Engineer: The target is a TetR C-terminal Firmicutes type domain-containing transcriptional regulator from Dubosiella newyorkensis: MESMMTYESNQKMIAKMTELYGLDTENCKDILMRSCLFLLGIGTMICENHFSYTDEQISQMMKQTVADLVQGAKRRSI

The starting binder is a nanobody, numbered sequentially rather than by an antibody scheme: DVQLVESGGGLVQPGGSLRLSCAASESIDDILVLAWYRQGPGEQRELVAVITFFDQTAYADSVKGRFTISRDNAKNMVYLLMSNLRPEDTAVYYCNRFLGGPWGQGTQVTVSS

The predicted pose of the binder on its target:
């Protein structure tokens, strides 16, 4: 079952990503899900006091992670 | 910048319940992770709960089973349902983006007999 988020919100975000990155909807859905899981993992570690990175370090990791996912998806989508 | 305004705090007895609300000035549809934090007297602000774009959640051990975070993108609202409240839950509660954004004034929750 998909997330309890509204279907419209999901579609709007995916449409923005396809326009921004030039990727098909399935790749953008995958990137969105991976991004959310990455952040959820960090949030869980912070909640359990197992995480020592600063907010700036986490933001930089997130930016790099998204860039890598997009670039990988572009290479696979030829 | 999205502004987030907290409300719903108050004085409750131990074992009581409250629902905190967080109203956003702009759409939260694009925000991947939203969070509630709290700051008790003389303490640092701590992360209490997070909720993702896909409604996945995580909670601090001290509130698991008692607190529930939710989001309503249609209303631009984030909620924290608190139940079985304890004196140690006394704090100013804030909502924000996970990893950033300006802090609001928060909403005071006081659990006292």
């Amino acid at each position: 079952m998909e997330s309890m988020m509204t279907y419209e919100s999901n579609q709007k975000m995916i449409a923005k990503m396809t326009e921004l990155y030039g990727l098909d909807t399935e790749n953008c859905k995958d990137i969105l899900m991976r991004s959310c899981l990455f952040l959820l993992g960090i949030g869980t570690m912070i909640c359990e006091n197992h995480f020592s990175y600063t907010d700036e370090q986490i933001s930089q990791m997130m930016k790099q992670t998204v860039a890598d996912l997009v670039q990988g998806a572009k290479r696979r989508s030829i | 910048d999205v502004q987030l305004v907290e409300s719903g705090g108050g004085l409750v007895q131990p074992g009581g319940s409250l629902r905190l609300s967080c109203a956003a000035s702009e759409s939260i549809d694009d925000i991947l992770v939203l969070a509630w934090y709290r700051q008790g007297p003389g303490e640092q602000r701590e992360l209490v709960a997070v909720i993702t774009f896909f409604d996945q959640t995580a909670y601090a051990d001290s509130v698991k089973g008692r607190f529930t975070i939710s989001r309503d993108n249609a209303k631009n609202m984030v909620y924290l349902l608190m139940s079985n409240l304890r004196p140690e839950d006394t704090a100013v509660y804030y909502c924000n983006r996970f990893l950033g954004g300006p802090w609001g004034q928060g909403t005071q929750v006081t659990v006292s007999s």

Where does it sit?

Analyst: On a mostly helical site. The binder's CDR1 approaches target Met13 and Lys16, CDR2 covers Cys36 and Leu40, and CDR3 reaches Ile42 and Ile58. All structures and binding outcomes here are computed, not measured.

Engineer: Binder Asp29 in CDR1 hydrogen-bonds to target Ser9, and Phe98 in CDR3 rests against target Ile42, Gly43 and Ile46. Briefly: Asp29→Leu with Phe98→Tyr, and binding?

Analyst: Greatly impaired, by prediction. No reliable pose emerges, so contacts cannot show which substitution is responsible.

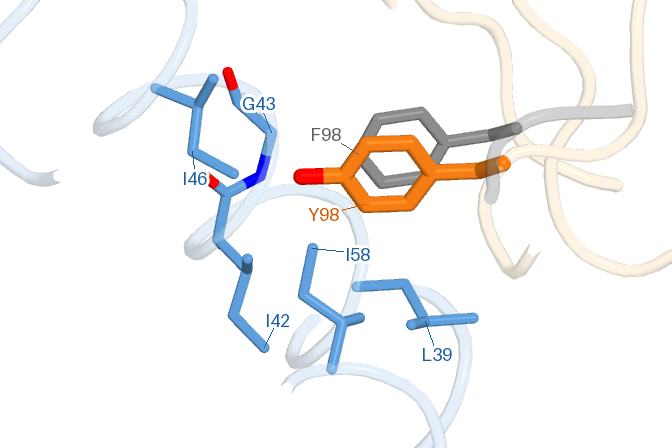
Phe98→Tyr, old side chain gray and new orange, with target Ile42, Gly43 and Ile46 in blue. Only one of the repeated predictions is pictured each time, with dashes for its possible hydrogen bonds; some don't hold up in repeat predictions, and the text doesn't count them.

Engineer: In CDR2, Phe54 touches target Leu32, Met33 and Cys36, and Gln56 touches target Leu40. Would Phe54→Val with Gln56→Ile strengthen the grip?

Analyst: No, the predicted grip is far weaker and the pose uncertain. Beta-branched side chains may suit these positions poorly.

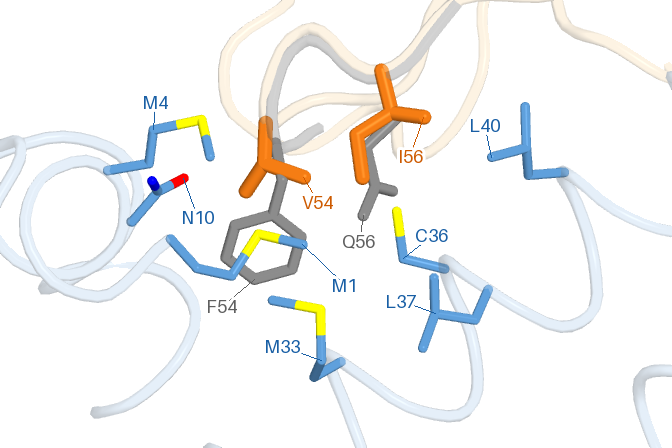
Phe54→Val and Gln56→Ile near target Met33, Cys36 and Leu40.

Engineer: Against that same patch, does Phe54→Trp alone improve binding, or is it a liability?

Analyst: It's a severe predicted liability. The binder has no dependable placement, perhaps because the indole is too bulky here.

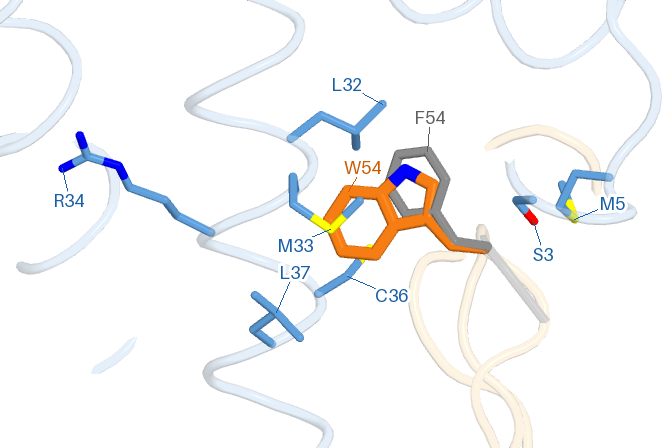
Phe54→Trp, laid onto the earlier design's pose, beside target Leu32, Met33 and Cys36.

Engineer: Tyr59 in CDR2 grazes target Cys47. Does Tyr59→Asn together with Phe54→Trp improve complementarity?

Analyst: No, modelled binding worsens sharply, again without a trustworthy pose. The tryptophan alone could account for that.

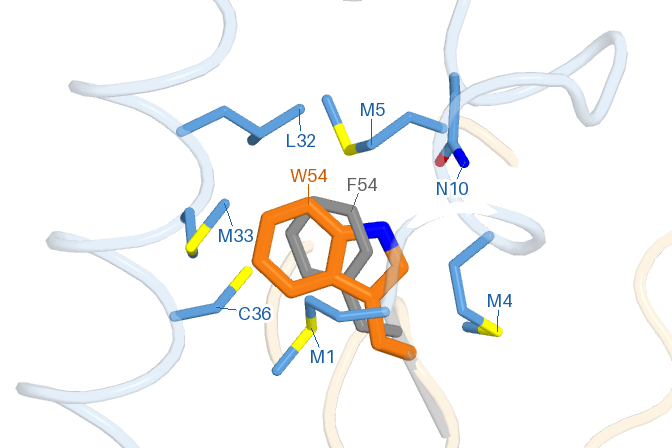
Phe54→Trp amid target Met5, Leu32, Met33 and Cys36.

Engineer: Also in CDR2, Phe53 lies against target Ser9, Asn10, Met13 and Leu32, while Thr57 skims target Leu40. Is Phe53→Leu with Thr57→Ile an upgrade?

Analyst: More of a predicted sidegrade, so the starting design remains the incumbent. Binder Leu53 keeps only target Leu32, Ile57 still skims target Leu40, and binder Asp29 loses its hydrogen bond. The ring at 53 may be contributing little.

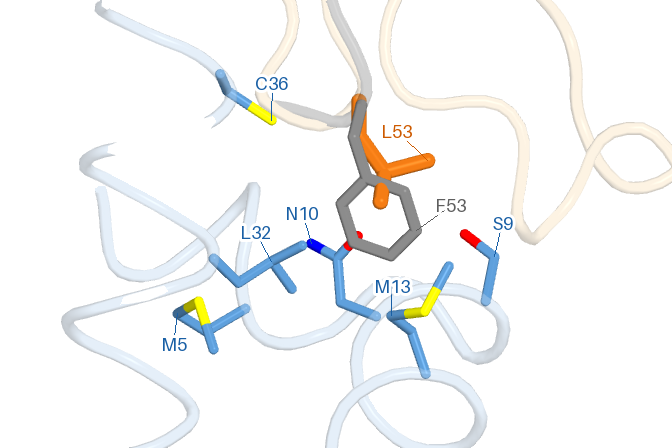
Phe53→Leu near target Ser9, Asn10, Met13 and Leu32.

Engineer: Asp55 in CDR2 has no lasting target contact. What does Asp55→Val with Phe54→Trp do to binding?

Analyst: It impairs predicted binding, with a pose too uncertain to explain why. Bulk at 54 is again a suspect.

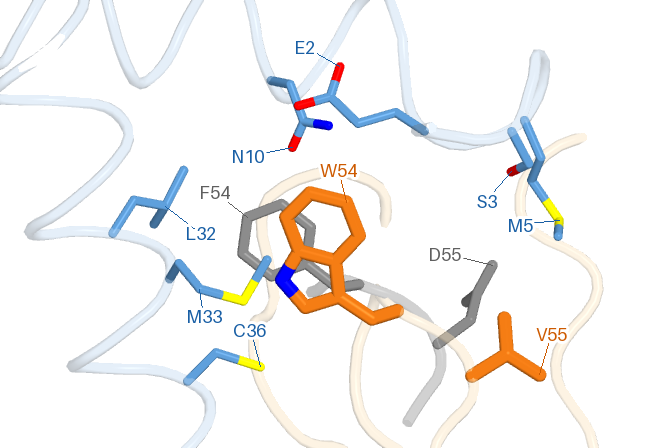
Phe54→Trp and Asp55→Val near target Met5, Leu32, Met33 and Cys36.

Engineer: Would replacing both CDR2 rings that meet target Leu32, through Phe53→Ala and Phe54→Leu, strengthen the grip?

Analyst: Yes, predicted binding strengthens, and this variant becomes the incumbent. Binder Ala53 makes a backbone hydrogen bond to target Asn10, and Leu54 nestles among target Met4, Met5, Met33 and Cys36. Binder Asn73 picks up target Ser9, though CDR1 gives up contacts with Ser9, Met13 and Cys36. Smaller side chains may let the loop settle better, but neither substitution can take sole credit.

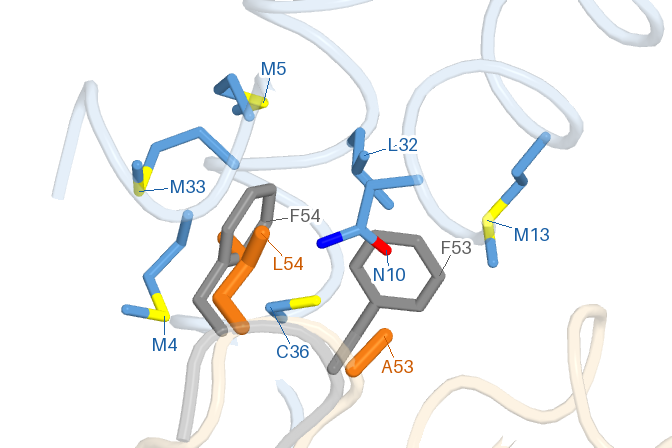
Phe53→Ala and Phe54→Leu with target Met4, Met5, Asn10, Met33 and Cys36.

Engineer: Binder Gln56 touches target Leu40, and Leu99 in CDR3 touches target Ile58. Does Gln56→Met with Leu99→Trp improve complementarity?

Analyst: Yes, computed binding improves, and both are carried forward. Met56 spans target Cys36, Leu37 and Leu40, and Trp99 covers target Ile58, Ser59 and Met62. Binder Leu54 also gains target Leu32, and Phe98 gains target Ile58. Together the substitutions probably bury more nonpolar surface.

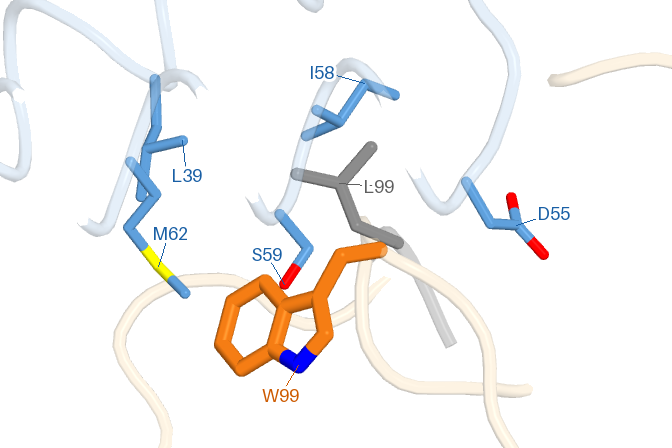
Leu99→Trp beside target Ile58, Ser59 and Met62.

Engineer: Asp30 in CDR1 forms a salt bridge with target Lys16. Is Asp30→Tyr an upgrade?

Analyst: Yes, a predicted upgrade and the new incumbent. Tyr30 lies against target Lys12, Met13 and Lys16, while binder Asp29 gains target Lys12 and binder Leu32 gains target Met62. Lysine has a long hydrocarbon stem, and covering those stems and the methionine may be worth more than the salt bridge.

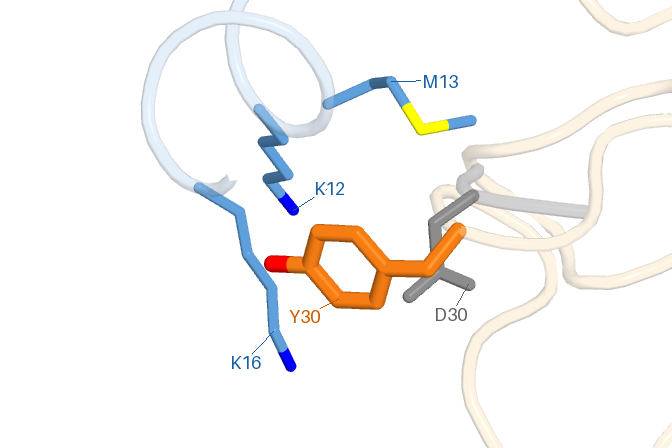
Asp30→Tyr with target Lys12, Met13 and Lys16.

Engineer: Val50 in CDR2 brushes target Leu40, and binder Phe98 now contacts target Ile42, Gly43, Ile46 and Ile58. Briefly: Val50→Pro with Phe98→Thr, and binding?

Analyst: Severely impaired in the prediction. Thr98 holds no stable contact, Pro50 only brushes target Gly43 and Cys47, and the salt bridge from framework Lys64 to target Glu48 disappears. Threonine likely leaves the ring's patch uncovered, though proline could also distort the backbone.

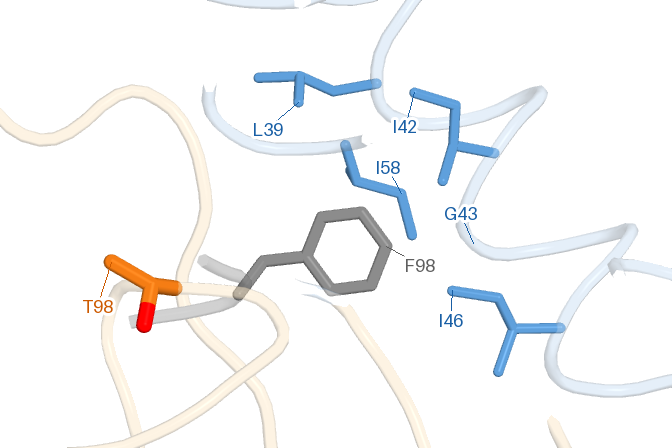
Phe98→Thr near target Ile42, Gly43, Ile46 and Ile58.

Engineer: Would Phe98→His with Trp99→Glu, changing both CDR3 residues around target Ile58, strengthen the grip?

Analyst: No, it is expected to be far weaker. His98 retains only target Ile58. Glu99 reaches the same residues as the tryptophan did, but placing a charge against target Ile58 and Met62 is probably costly.

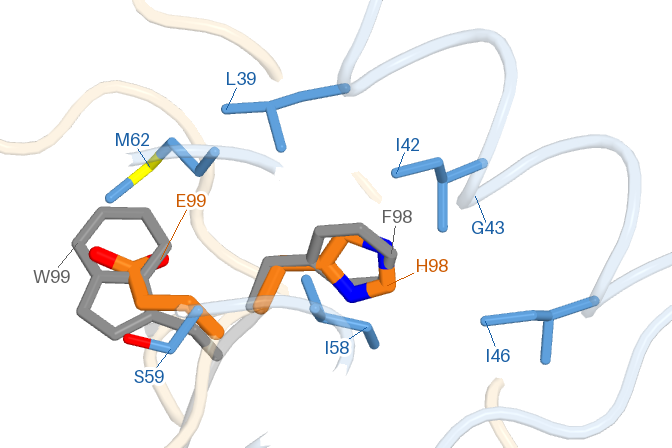
Phe98→His and Trp99→Glu near target Ile42, Ile46, Ile58 and Met62.

Engineer: Binder Thr57 still skims target Leu40, and Phe98 covers the target's isoleucine cluster. Does Thr57→Tyr with Phe98→Ile improve binding, or is it a liability?

Analyst: It's a predicted liability. Tyr57 hardly engages the target, and Ile98 touches only target Ile58. This suggests that position 98 needs the ring's reach as well as its hydrophobicity, although the variant doesn't isolate that effect.

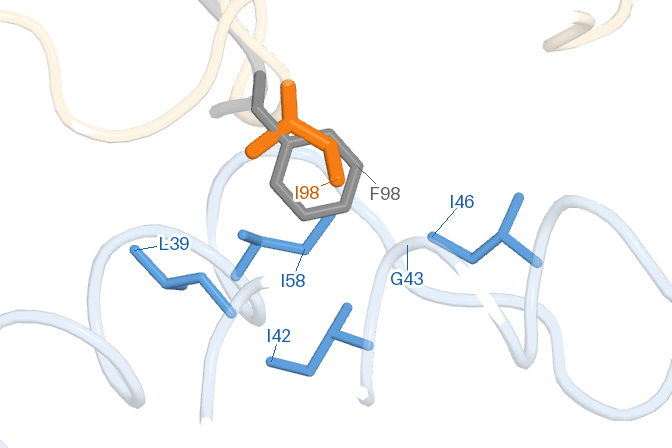
Phe98→Ile with target Ile42, Gly43, Ile46 and Ile58.

Engineer: In CDR1, Tyr30 covers target Lys12, Met13 and Lys16, and binder Leu32 meets target Met13, Leu39 and Met62. Does Tyr30→Gln with Leu32→Tyr improve complementarity?

Analyst: No, modelled binding worsens. Binder Tyr32 adds target Leu32, Ser35 and Val66, but binder Gln30 and Asp29 no longer lie against target Lys12. The wider contact may not repay losing the ring at 30, or putting a hydroxyl in nonpolar surroundings.

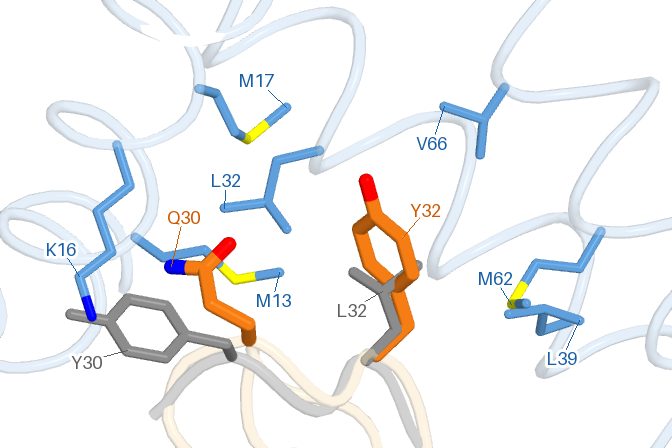
Tyr30→Gln and Leu32→Tyr near target Met13, Lys16, Leu39, Met62 and Val66.

Engineer: Val33 in CDR1 leans on target Leu39. Is Val33→Ser an upgrade?

Analyst: No, a predicted downgrade. Ser33 still reaches target Leu39, but binder Leu32 loses target Met62. A small polar side chain is presumably a poorer partner for leucine.

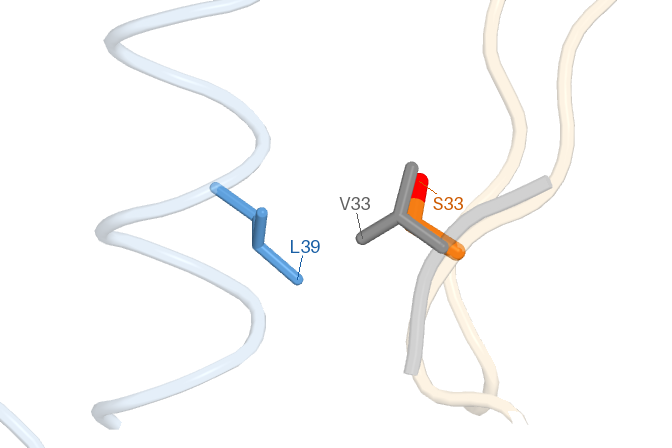
Val33→Ser beside target Leu39.

Engineer: Binder Leu54 sits among target Met5, Tyr7, Leu32, Met33 and Cys36, and Ala58 in CDR2 touches target Thr44. Briefly: Leu54→Phe with Ala58→Pro, and binding?

Analyst: Predicted binding falls steeply. Phe54 trades target Tyr7 for Met4 and Asn10, and Pro58 adds target Leu40. Binder Leu32 and Trp99 both lose target Met62, and binder Lys64 loses its salt bridge. Either the ring or the proline may shift how the binder sits.

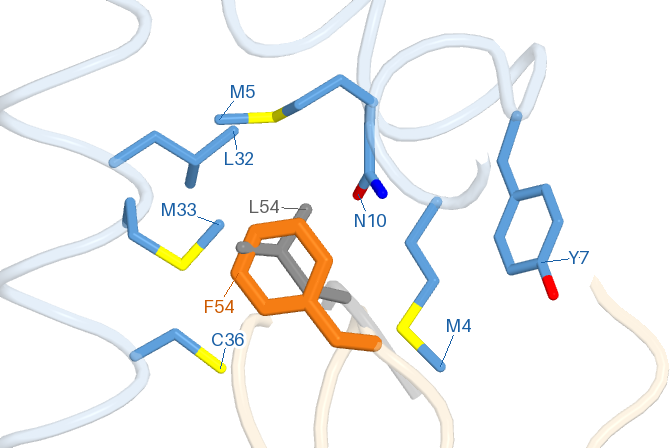
Leu54→Phe amid target Met5, Tyr7, Leu32, Met33 and Cys36.

Engineer: Binder Ala53 has its backbone hydrogen bond to target Asn10. Would Ala53→Phe alone strengthen the grip?

Analyst: No, it weakens the predicted grip. The ring regains target Ser9, Asn10, Met13 and Leu32, but the hydrogen bond goes, and CDR1 loses some packing at target Lys12 and Met62. A small residue probably lets the backbone approach more closely.

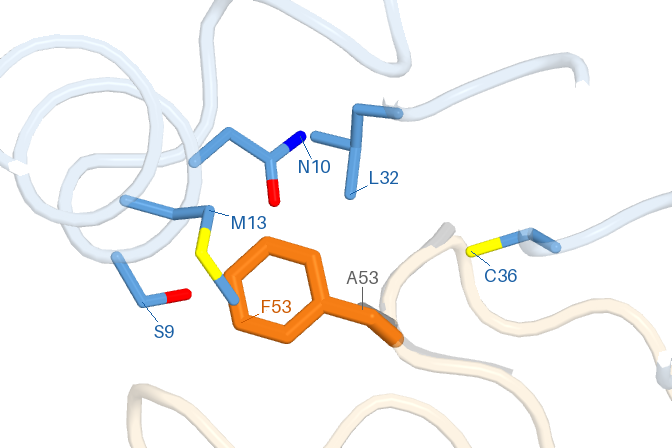
Ala53→Phe near target Ser9, Asn10, Met13 and Leu32.

Engineer: Gly100 in CDR3 just grazes target Asp55. Does Gly100→Gln improve binding, or is it a liability?

Analyst: It's a liability, by prediction. Gln100 likewise only grazes target Asp55, and the small contact shifts elsewhere don't explain the result. The loop may need glycine's flexibility.

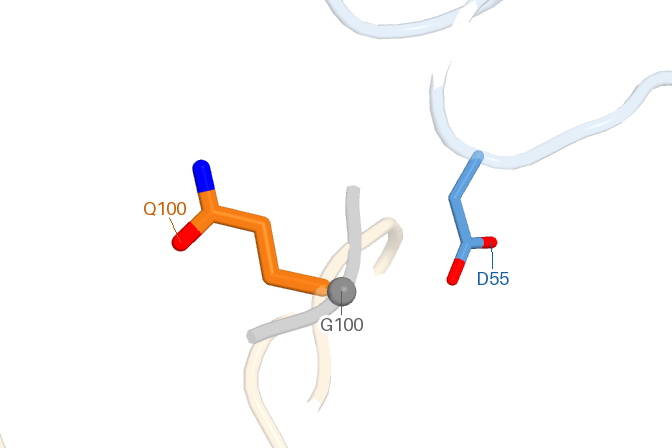
Gly100→Gln beside target Asp55.

Engineer: Which design is best overall?

Analyst: The incumbent carrying Asp30→Tyr, Phe53→Ala, Phe54→Leu, Gln56→Met and Leu99→Trp. It has a confidently modelled interface and is predicted to bind far better than the start: DVQLVESGGGLVQPGGSLRLSCAASESIDYILVLAWYRQGPGEQRELVAVITALDMTAYADSVKGRFTISRDNAKNMVYLLMSNLRPEDTAVYYCNRFWGGPWGQGTQVTVSS

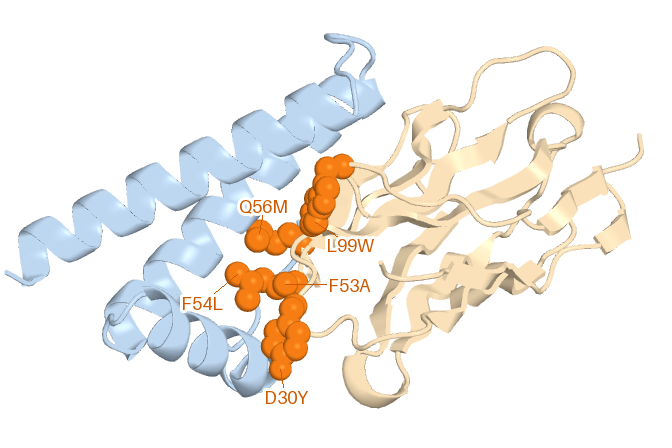
The final complex, target pale blue and binder pale orange, with side chains that differ from the start as orange spheres.

Engineer: What does this target want from a binder?

Analyst: The predictions favor nonpolar side chains sized to each patch. In CDR3, that means phenylalanine at 98 over target Ile42, Gly43, Ile46 and Ile58, tryptophan at 99 reaching target Met62, and glycine at 100. In CDR2, they favor alanine at 53 with its backbone bond to target Asn10, leucine at 54 among target Met5, Leu32 and Met33, and methionine at 56 along target Cys36, Leu37 and Leu40. In CDR1, they favor tyrosine at 30 across target Lys12, Met13 and Lys16, with leucine at 32 and valine at 33 against target Leu39.

They disfavor phenylalanine at binder position 53, tryptophan at 54, serine at 33 and glutamine at 100. Every variant that replaces Phe98, puts proline in CDR2 or adds a charge at 99 also has worse predicted binding, though each of those substitutions comes paired with another.